Mutating a minibinder against a Bacteroidota thioesterase

Target thioesterase: MYTAETIIRVRYSETDQMGYVYYGNYGQYYEVSRVEAMRNLGLPYKMVEEKGYIMPVVSMYVKYIKPAFYDDLLTLKTSIKELPNMRIKYDYEIFNEKKLLINYGETVHAFVKINVGKPFPAPEWLLEKLQPFF

Starting binder: GDLPRRIIVRVKFKDAAGRTVRATVELRIKDPDNPFDAEARVRMDPGVKEVRYQPVRVGDTVVLPVQVFDLAGNLVTDLEVEPEQFN

Structure prediction before any mutation:
Amino acid sequence: MYTAETIIRVRYSETDQMGYVYYGNYGQYYEVSRVEAMRNLGLPYKMVEEKGYIMPVVSMYVKYIKPAFYDDLLTLKTSIKELPNMRIKYDYEIFNEKKLLINYGETVHAFVKINVGKPFPAPEWLLEKLQPFF
Amino acid sequence: GDLPRRIIVRVKFKDAAGRTVRATVELRIKDPDNPFDAEARVRMDPGVKEVRYQPVRVGDTVVLPVQVFDLAGNLVTDLEVEPEQFN
């Protein structure tokens, strides 16, 4: 499988009146993490778009275990555990500074050709980059 | 633990071409006195860039406000909430 790590510092604007990161903000943390995971794979999202594709989110799952707070330093791990076919699945884990798992989830994405606007199979250039990890 | 409480919000809007675009947020909270133990499932039609949600306690219940951003990144201002379906 392919795995990458990213570090995020929780910003004030990401927290509610109780000081907790908004439940819906973890989707943005997942986005940061998968964008960096793809960059580390050699496929920054800008390059994916230049190759004529977008990868819209179809679904997201989030499991909340413990809160995160303003100024926390979070370690985000992104994994691709399966070679994609019509869709790609990212798995996420979020750890606090005590190395405790506080959140995990997944996103599922389609591959859409920009000029056509309909789903396609995973591009060969993506499969070539992922193959060494499988 | 007790069985989780389940909150489902289904929303829709019209895109620039007049097509109906939908998103769904399902939130399960096992213990309303311990909201940290929860899980969410989100579905997004093509045409949705982002869904934001935050549960809010109102008296003895929890409501789930939802915002949707379109592909241009604009907040959808005419978002309609669909009622839950029961037999």

All structures and binding effects described here are computed, not measured.

1. Q: With leucine in place of Val42 and threonine in place of Glu50, does the binder hold more tightly or more loosely?
A: Neither; predicted binding is about the same, so the starting binder remains the working design. Leucine keeps valine's backbone hydrogen bond and contact with target Met60. Threonine gives up a hydrogen bond to target Gln28, which appears dispensable.

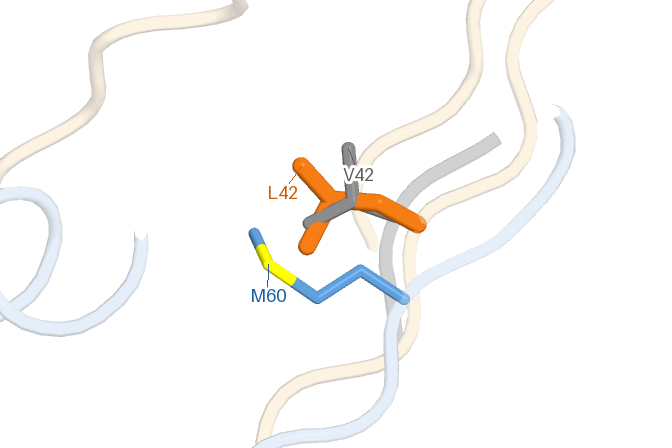
Leucine (new, orange) in place of Val42 (old, gray), beside target Met60 (blue). These views use one predicted model apiece and draw its polar contacts as dashes; the text follows the consensus of the predictions, so the two can differ.

2. Q: Do glutamine in place of Lys49 and alanine in place of Glu50 weaken binding?
A: No, predicted binding looks unaffected, and neither mutation is kept. Binder position 49 makes no lasting target contact either way, and losing the bond to target Gln28 again seems to cost little.

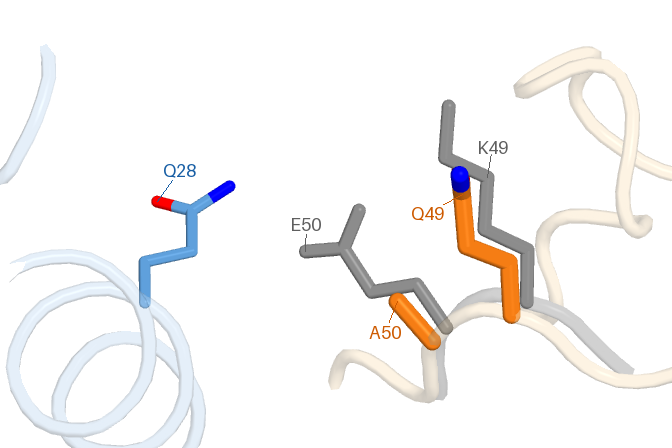
Alanine in place of Glu50 and glutamine in place of Lys49, with target Gln28.

3. Q: Would glutamine in place of Phe36, isoleucine in place of Glu50 and alanine in place of Tyr53 compromise the binder's hold?
A: Yes, severely, by prediction. Gln36 still touches target Pro67 but not Tyr20, and Ile50 leaves target Gln28. Ala53 loses contact with target Tyr23 and hydrogen bonds to Gly24 and Tyr64. Since Glu50 seems replaceable, the missing aromatic rings are the likelier cause.

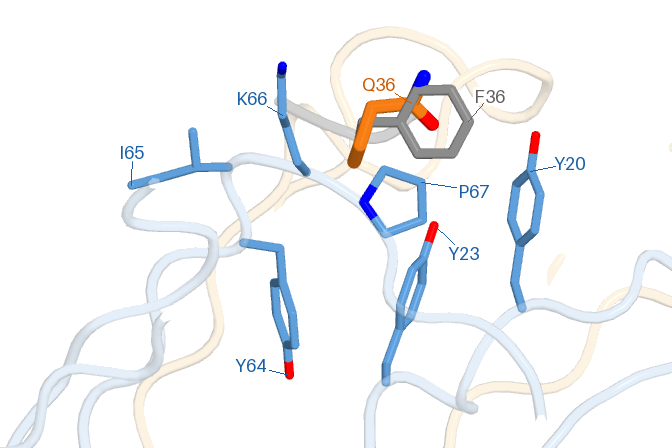
Glutamine in place of Phe36, with target Tyr20, Tyr23 and Pro67.

4. Q: Is binding tighter or looser with valine in place of Phe36, alanine in place of Glu50 and proline in place of Arg52?
A: Far looser, as modelled. The variant cannot be placed reliably, so its contacts are unknown. Valine may be too short to reach target Tyr20 and Pro67, and proline may distort the strand carrying binder Tyr53.

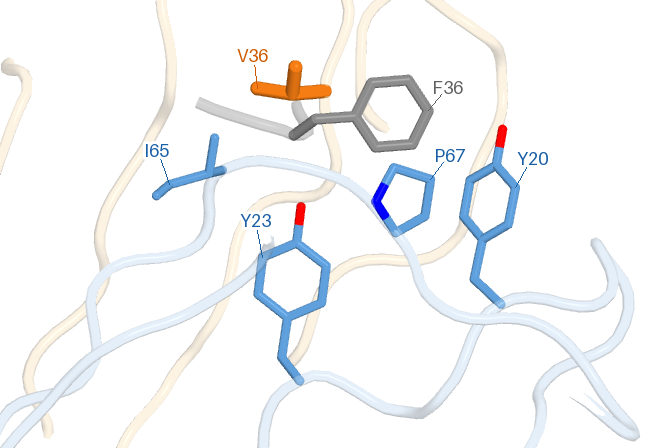
Valine in place of Phe36, overlaid on the working design's pose, with target Tyr20 and Pro67.

5. Q: Do methionine in place of Phe36 and aspartate in place of Tyr53 weaken binding?
A: Yes, predicted binding falls sharply. Methionine still meets target Tyr20 and Pro67 and adds Tyr23. Aspartate keeps only the backbone bond to target Gly24, and binder Gln54 loses its bond to target Tyr23. The lost contacts point toward position 53, though this round cannot separate the mutations.

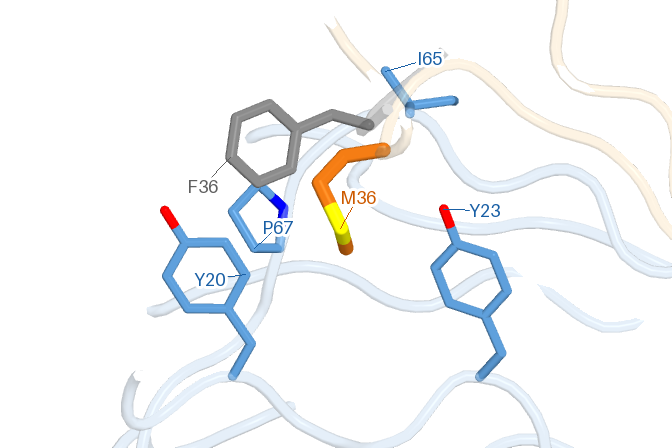
Methionine in place of Phe36, with target Tyr20, Tyr23 and Pro67.

6. Q: Would glycine in place of Phe36, asparagine in place of Glu39 and isoleucine in place of Tyr53 compromise the hold?
A: Yes, the expected loss is large. No dependable bound structure emerges. The original residues touch target Tyr20, Tyr61 and Tyr23 respectively, so several supports may be disappearing together.

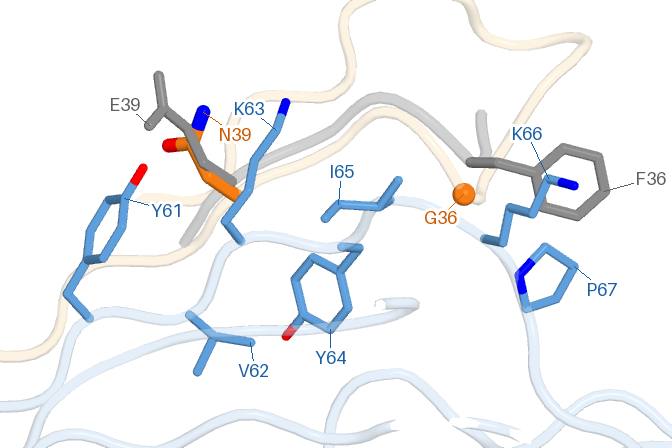
Glycine in place of Phe36 and asparagine in place of Glu39, with target Tyr61 through Pro67.

7. Q: Do valine in place of Glu39 and serine in place of Tyr53 tighten or loosen binding?
A: They are predicted to loosen it greatly. Valine rests against target Tyr61 but loses the hydrogen bond to it and the Lys63 contact. Serine only grazes target Tyr23 and Gly24. Binder Lys30 also nears target Lys63, a possible repulsion, and new contacts from binder Phe36 and Ala40 apparently cannot compensate.

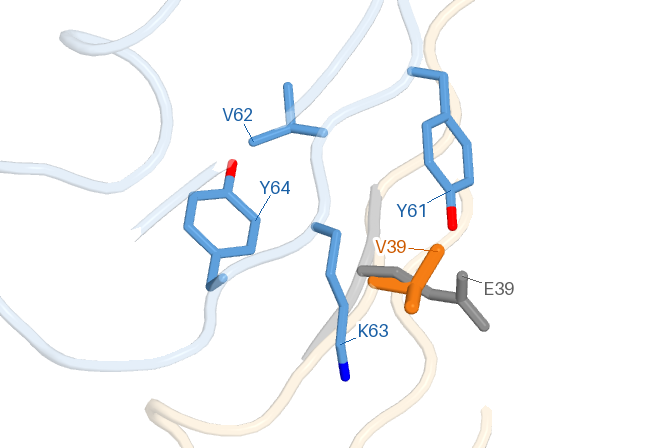
Valine in place of Glu39, with target Tyr61 and Lys63.

8. Q: Do isoleucine in place of Glu39 and phenylalanine in place of Ala40 weaken binding?
A: Yes, computed binding is much weaker. Phe40 reaches target Tyr23 and Tyr64, but binder Leu27 loses touch with that Tyr23, and Ile39 cannot hydrogen-bond to target Tyr61. The ring may crowd the interface, or the lost bond may matter.

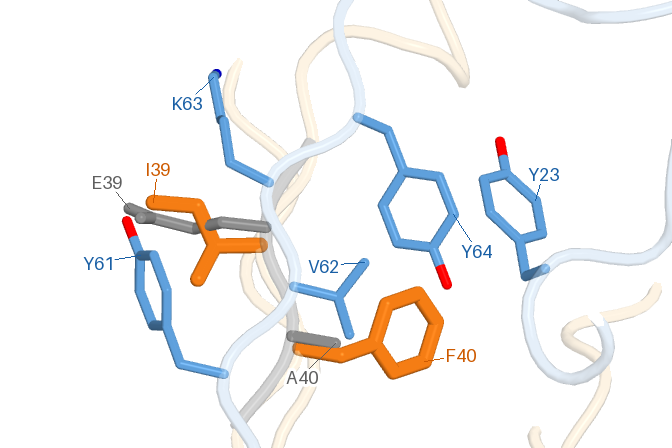
Phenylalanine in place of Ala40 and isoleucine in place of Glu39, with target Tyr23, Tyr61 and Tyr64.

9. Q: Would leucine in place of Ala38 and glutamate in place of Arg43 compromise the hold?
A: Unlikely; the predicted hold tightens, and both mutations join the working design. Leu38, on the strand that pairs with the target, keeps its backbone bond and contact with target Tyr64 and extends to Tyr23. That tyrosine also gains binder Phe36 and Gln54 as neighbours while losing Leu27. Position 43 only brushes target Val58 and Ser59 either way, so leucine's nonpolar contact is a plausible but unproven cause.

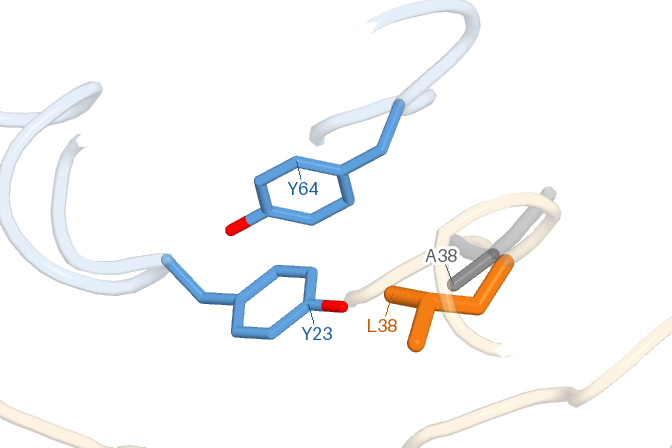
Leucine in place of Ala38, with target Tyr23 and Tyr64.

10. Q: Is binding tighter or looser with phenylalanine in place of Pro35, threonine in place of Glu50 and serine in place of Tyr53?
A: Much looser, by prediction. Phe35 keeps the loop's backbone bond to target Tyr23 and now leans against it, while Thr50 leaves target Gln28. Ser53 loses the contact with target Tyr23 and the bonds to Gly24 and Tyr64, probably the greater cost.

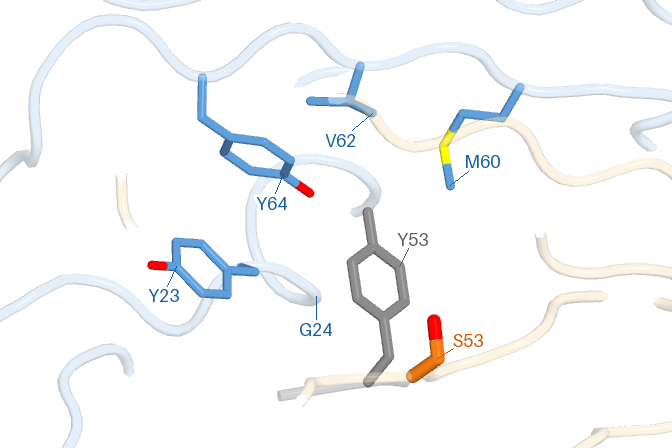
Serine in place of Tyr53, with target Tyr23, Gly24 and Tyr64.

11. Q: Do histidine in place of Leu38 and glycine in place of Arg52 weaken binding?
A: Yes, modelled binding weakens. The contacts hardly explain it: histidine still meets target Tyr23 and Tyr64, and Arg52 only skims target Gln28. Histidine's polarity may suit those rings less, or glycine may slacken the binder's strand.

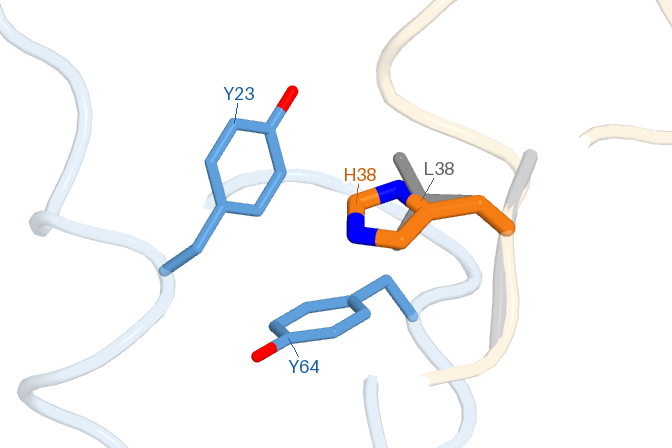
Histidine in place of Leu38, with target Tyr23 and Tyr64.

12. Q: Would tyrosine in place of Phe36, methionine in place of Glu43 and glutamate in place of Tyr53 compromise the hold?
A: Yes, a weaker hold is expected. Tyr36 hydrogen-bonds to target Tyr26 but leaves Tyr20, and Met43 settles against target Ser59. Glu53 keeps the bonds to target Gly24 and Tyr64 but loses the close fit against Tyr23 and Gly24, suggesting that hydrogen bonds alone cannot replace the ring.

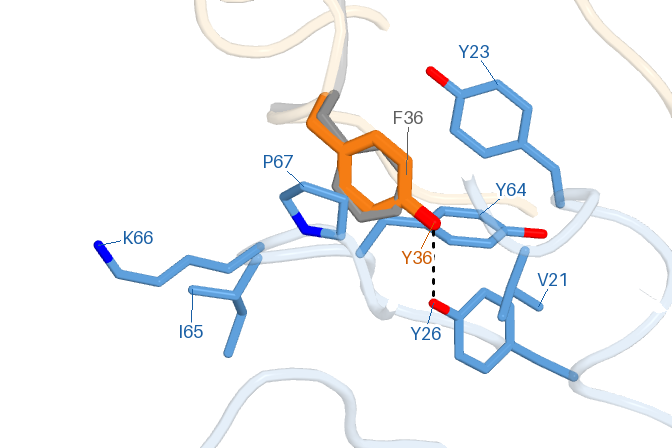
Tyrosine in place of Phe36, with target Tyr23, Tyr26 and Pro67.

13. Q: Do phenylalanine in place of Leu38 and leucine in place of Glu43 tighten or loosen binding?
A: They loosen it, as computed. Phe38 keeps the contacts with target Tyr23 and Tyr64, and position 43 stays marginal, so the contacts offer no explanation. A rigid ring may simply fit less well than leucine.

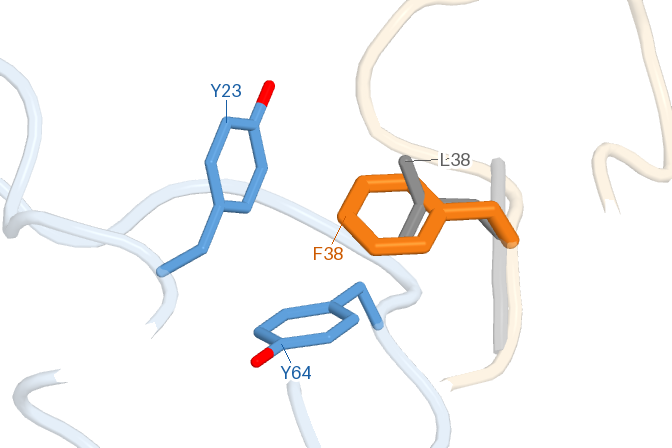
Phenylalanine in place of Leu38, with target Tyr23 and Tyr64.

14. Q: Do alanine in place of Leu38 and leucine in place of Tyr53 weaken binding?
A: Yes, predicted binding drops. Both positions keep their backbone bonds, but their side chains no longer engage target Tyr23 and Tyr64. Binder Gln54 also slips off target Tyr23, although binder Ala40 picks up target Tyr64. Leaving those rings less covered is the likely cost.

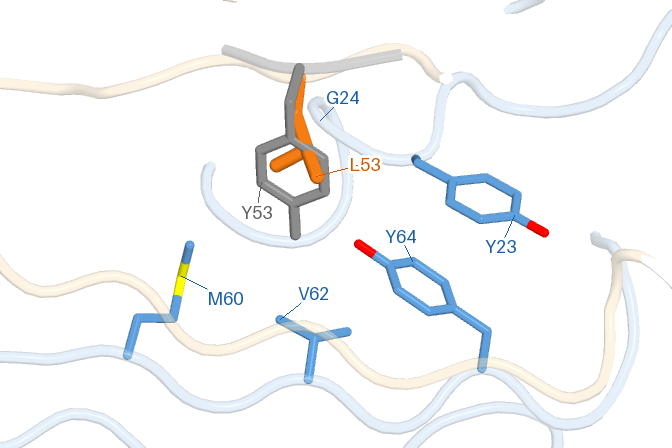
Leucine in place of Tyr53, with target Tyr23, Gly24 and Tyr64.

15. Q: Would aspartate in place of Leu38 and proline in place of Ala40 compromise the hold?
A: Yes, the modelled loss is severe. With no trustworthy pose, any reason is inference. Proline lacks the amide hydrogen used in strand pairing, here with target Val62, and aspartate would put a charge against target Tyr23 and Tyr64.

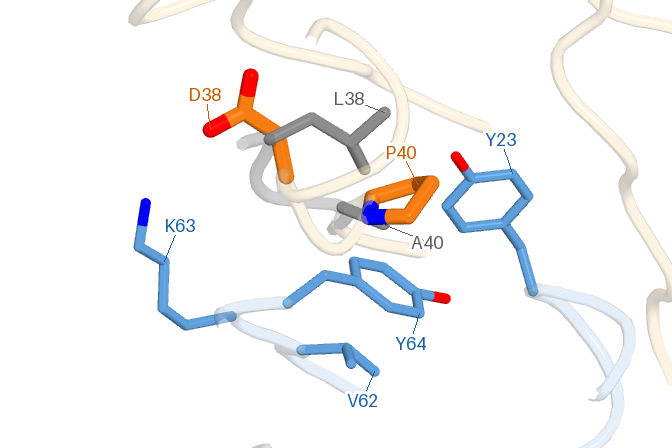
Proline in place of Ala40 and aspartate in place of Leu38, overlaid on the working design's pose, with target Tyr23, Val62 and Tyr64.

16. Q: Is binding tighter or looser with valine in place of Ala40, glycine in place of Pro65 and glutamine in place of Pro83?
A: Tighter, by prediction, and all three join the working design. Val40 keeps the backbone bond to target Val62 and adds contact with Tyr64. Meanwhile, binder Tyr53 loses its backbone bond to target Gly24, and binder Gln54 stops resting on target Tyr22 and Tyr23. Valine's modest extra bulk may explain the gain, though binder positions 65 and 83, lacking stable target contacts, could act indirectly.

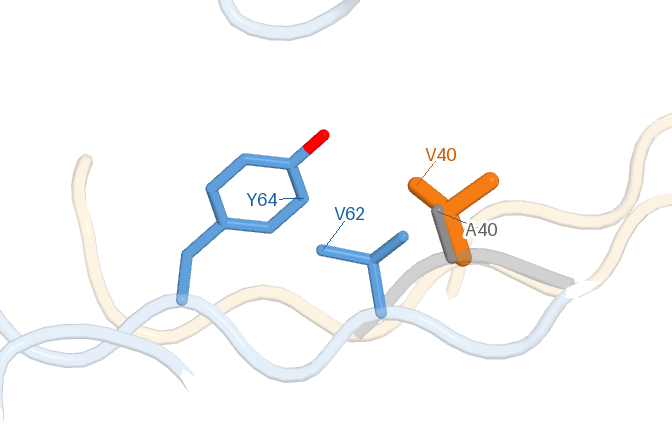
Valine in place of Ala40, with target Val62 and Tyr64.

The best design carries Leu38, Val40, Glu43, Gly65 and Gln83, and is predicted to bind far better than the start, with a confidently modelled interface.

Final binder: GDLPRRIIVRVKFKDAAGRTVRATVELRIKDPDNPFDLEVRVEMDPGVKEVRYQPVRVGDTVVLGVQVFDLAGNLVTDLEVEQEQFN

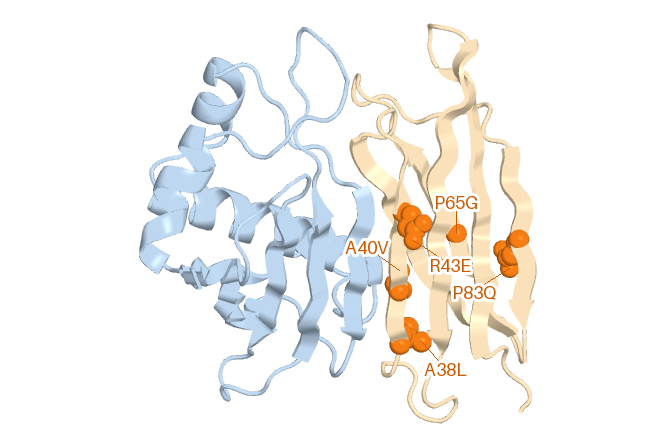
The final complex, with the target pale blue, the binder pale orange and changed side chains as orange spheres.

The predictions favor a binder strand whose positions 38, 40, 42 and 44 pair, backbone to backbone, with target Tyr64, Val62, Met60 and Val58. They also favor covering target Tyr23 and Tyr64, using medium aliphatic side chains (leucine at 38, valine at 40), tyrosine at 53, and a loop phenylalanine at 36 that also reaches target Tyr20 and Pro67. Binder Asp37, Glu39 and Arg41 add polar links to target Lys63, Tyr61 and Glu106 respectively, while binder position 50 looks tolerant.

Every round combines mutations, so single-residue lessons remain inferences. Still, the predictions disfavor replacing binder Tyr53, Phe36 or Glu39, placing polar or aromatic side chains at 38 or a bulky ring at 40, and introducing proline at strand positions 40 or 52.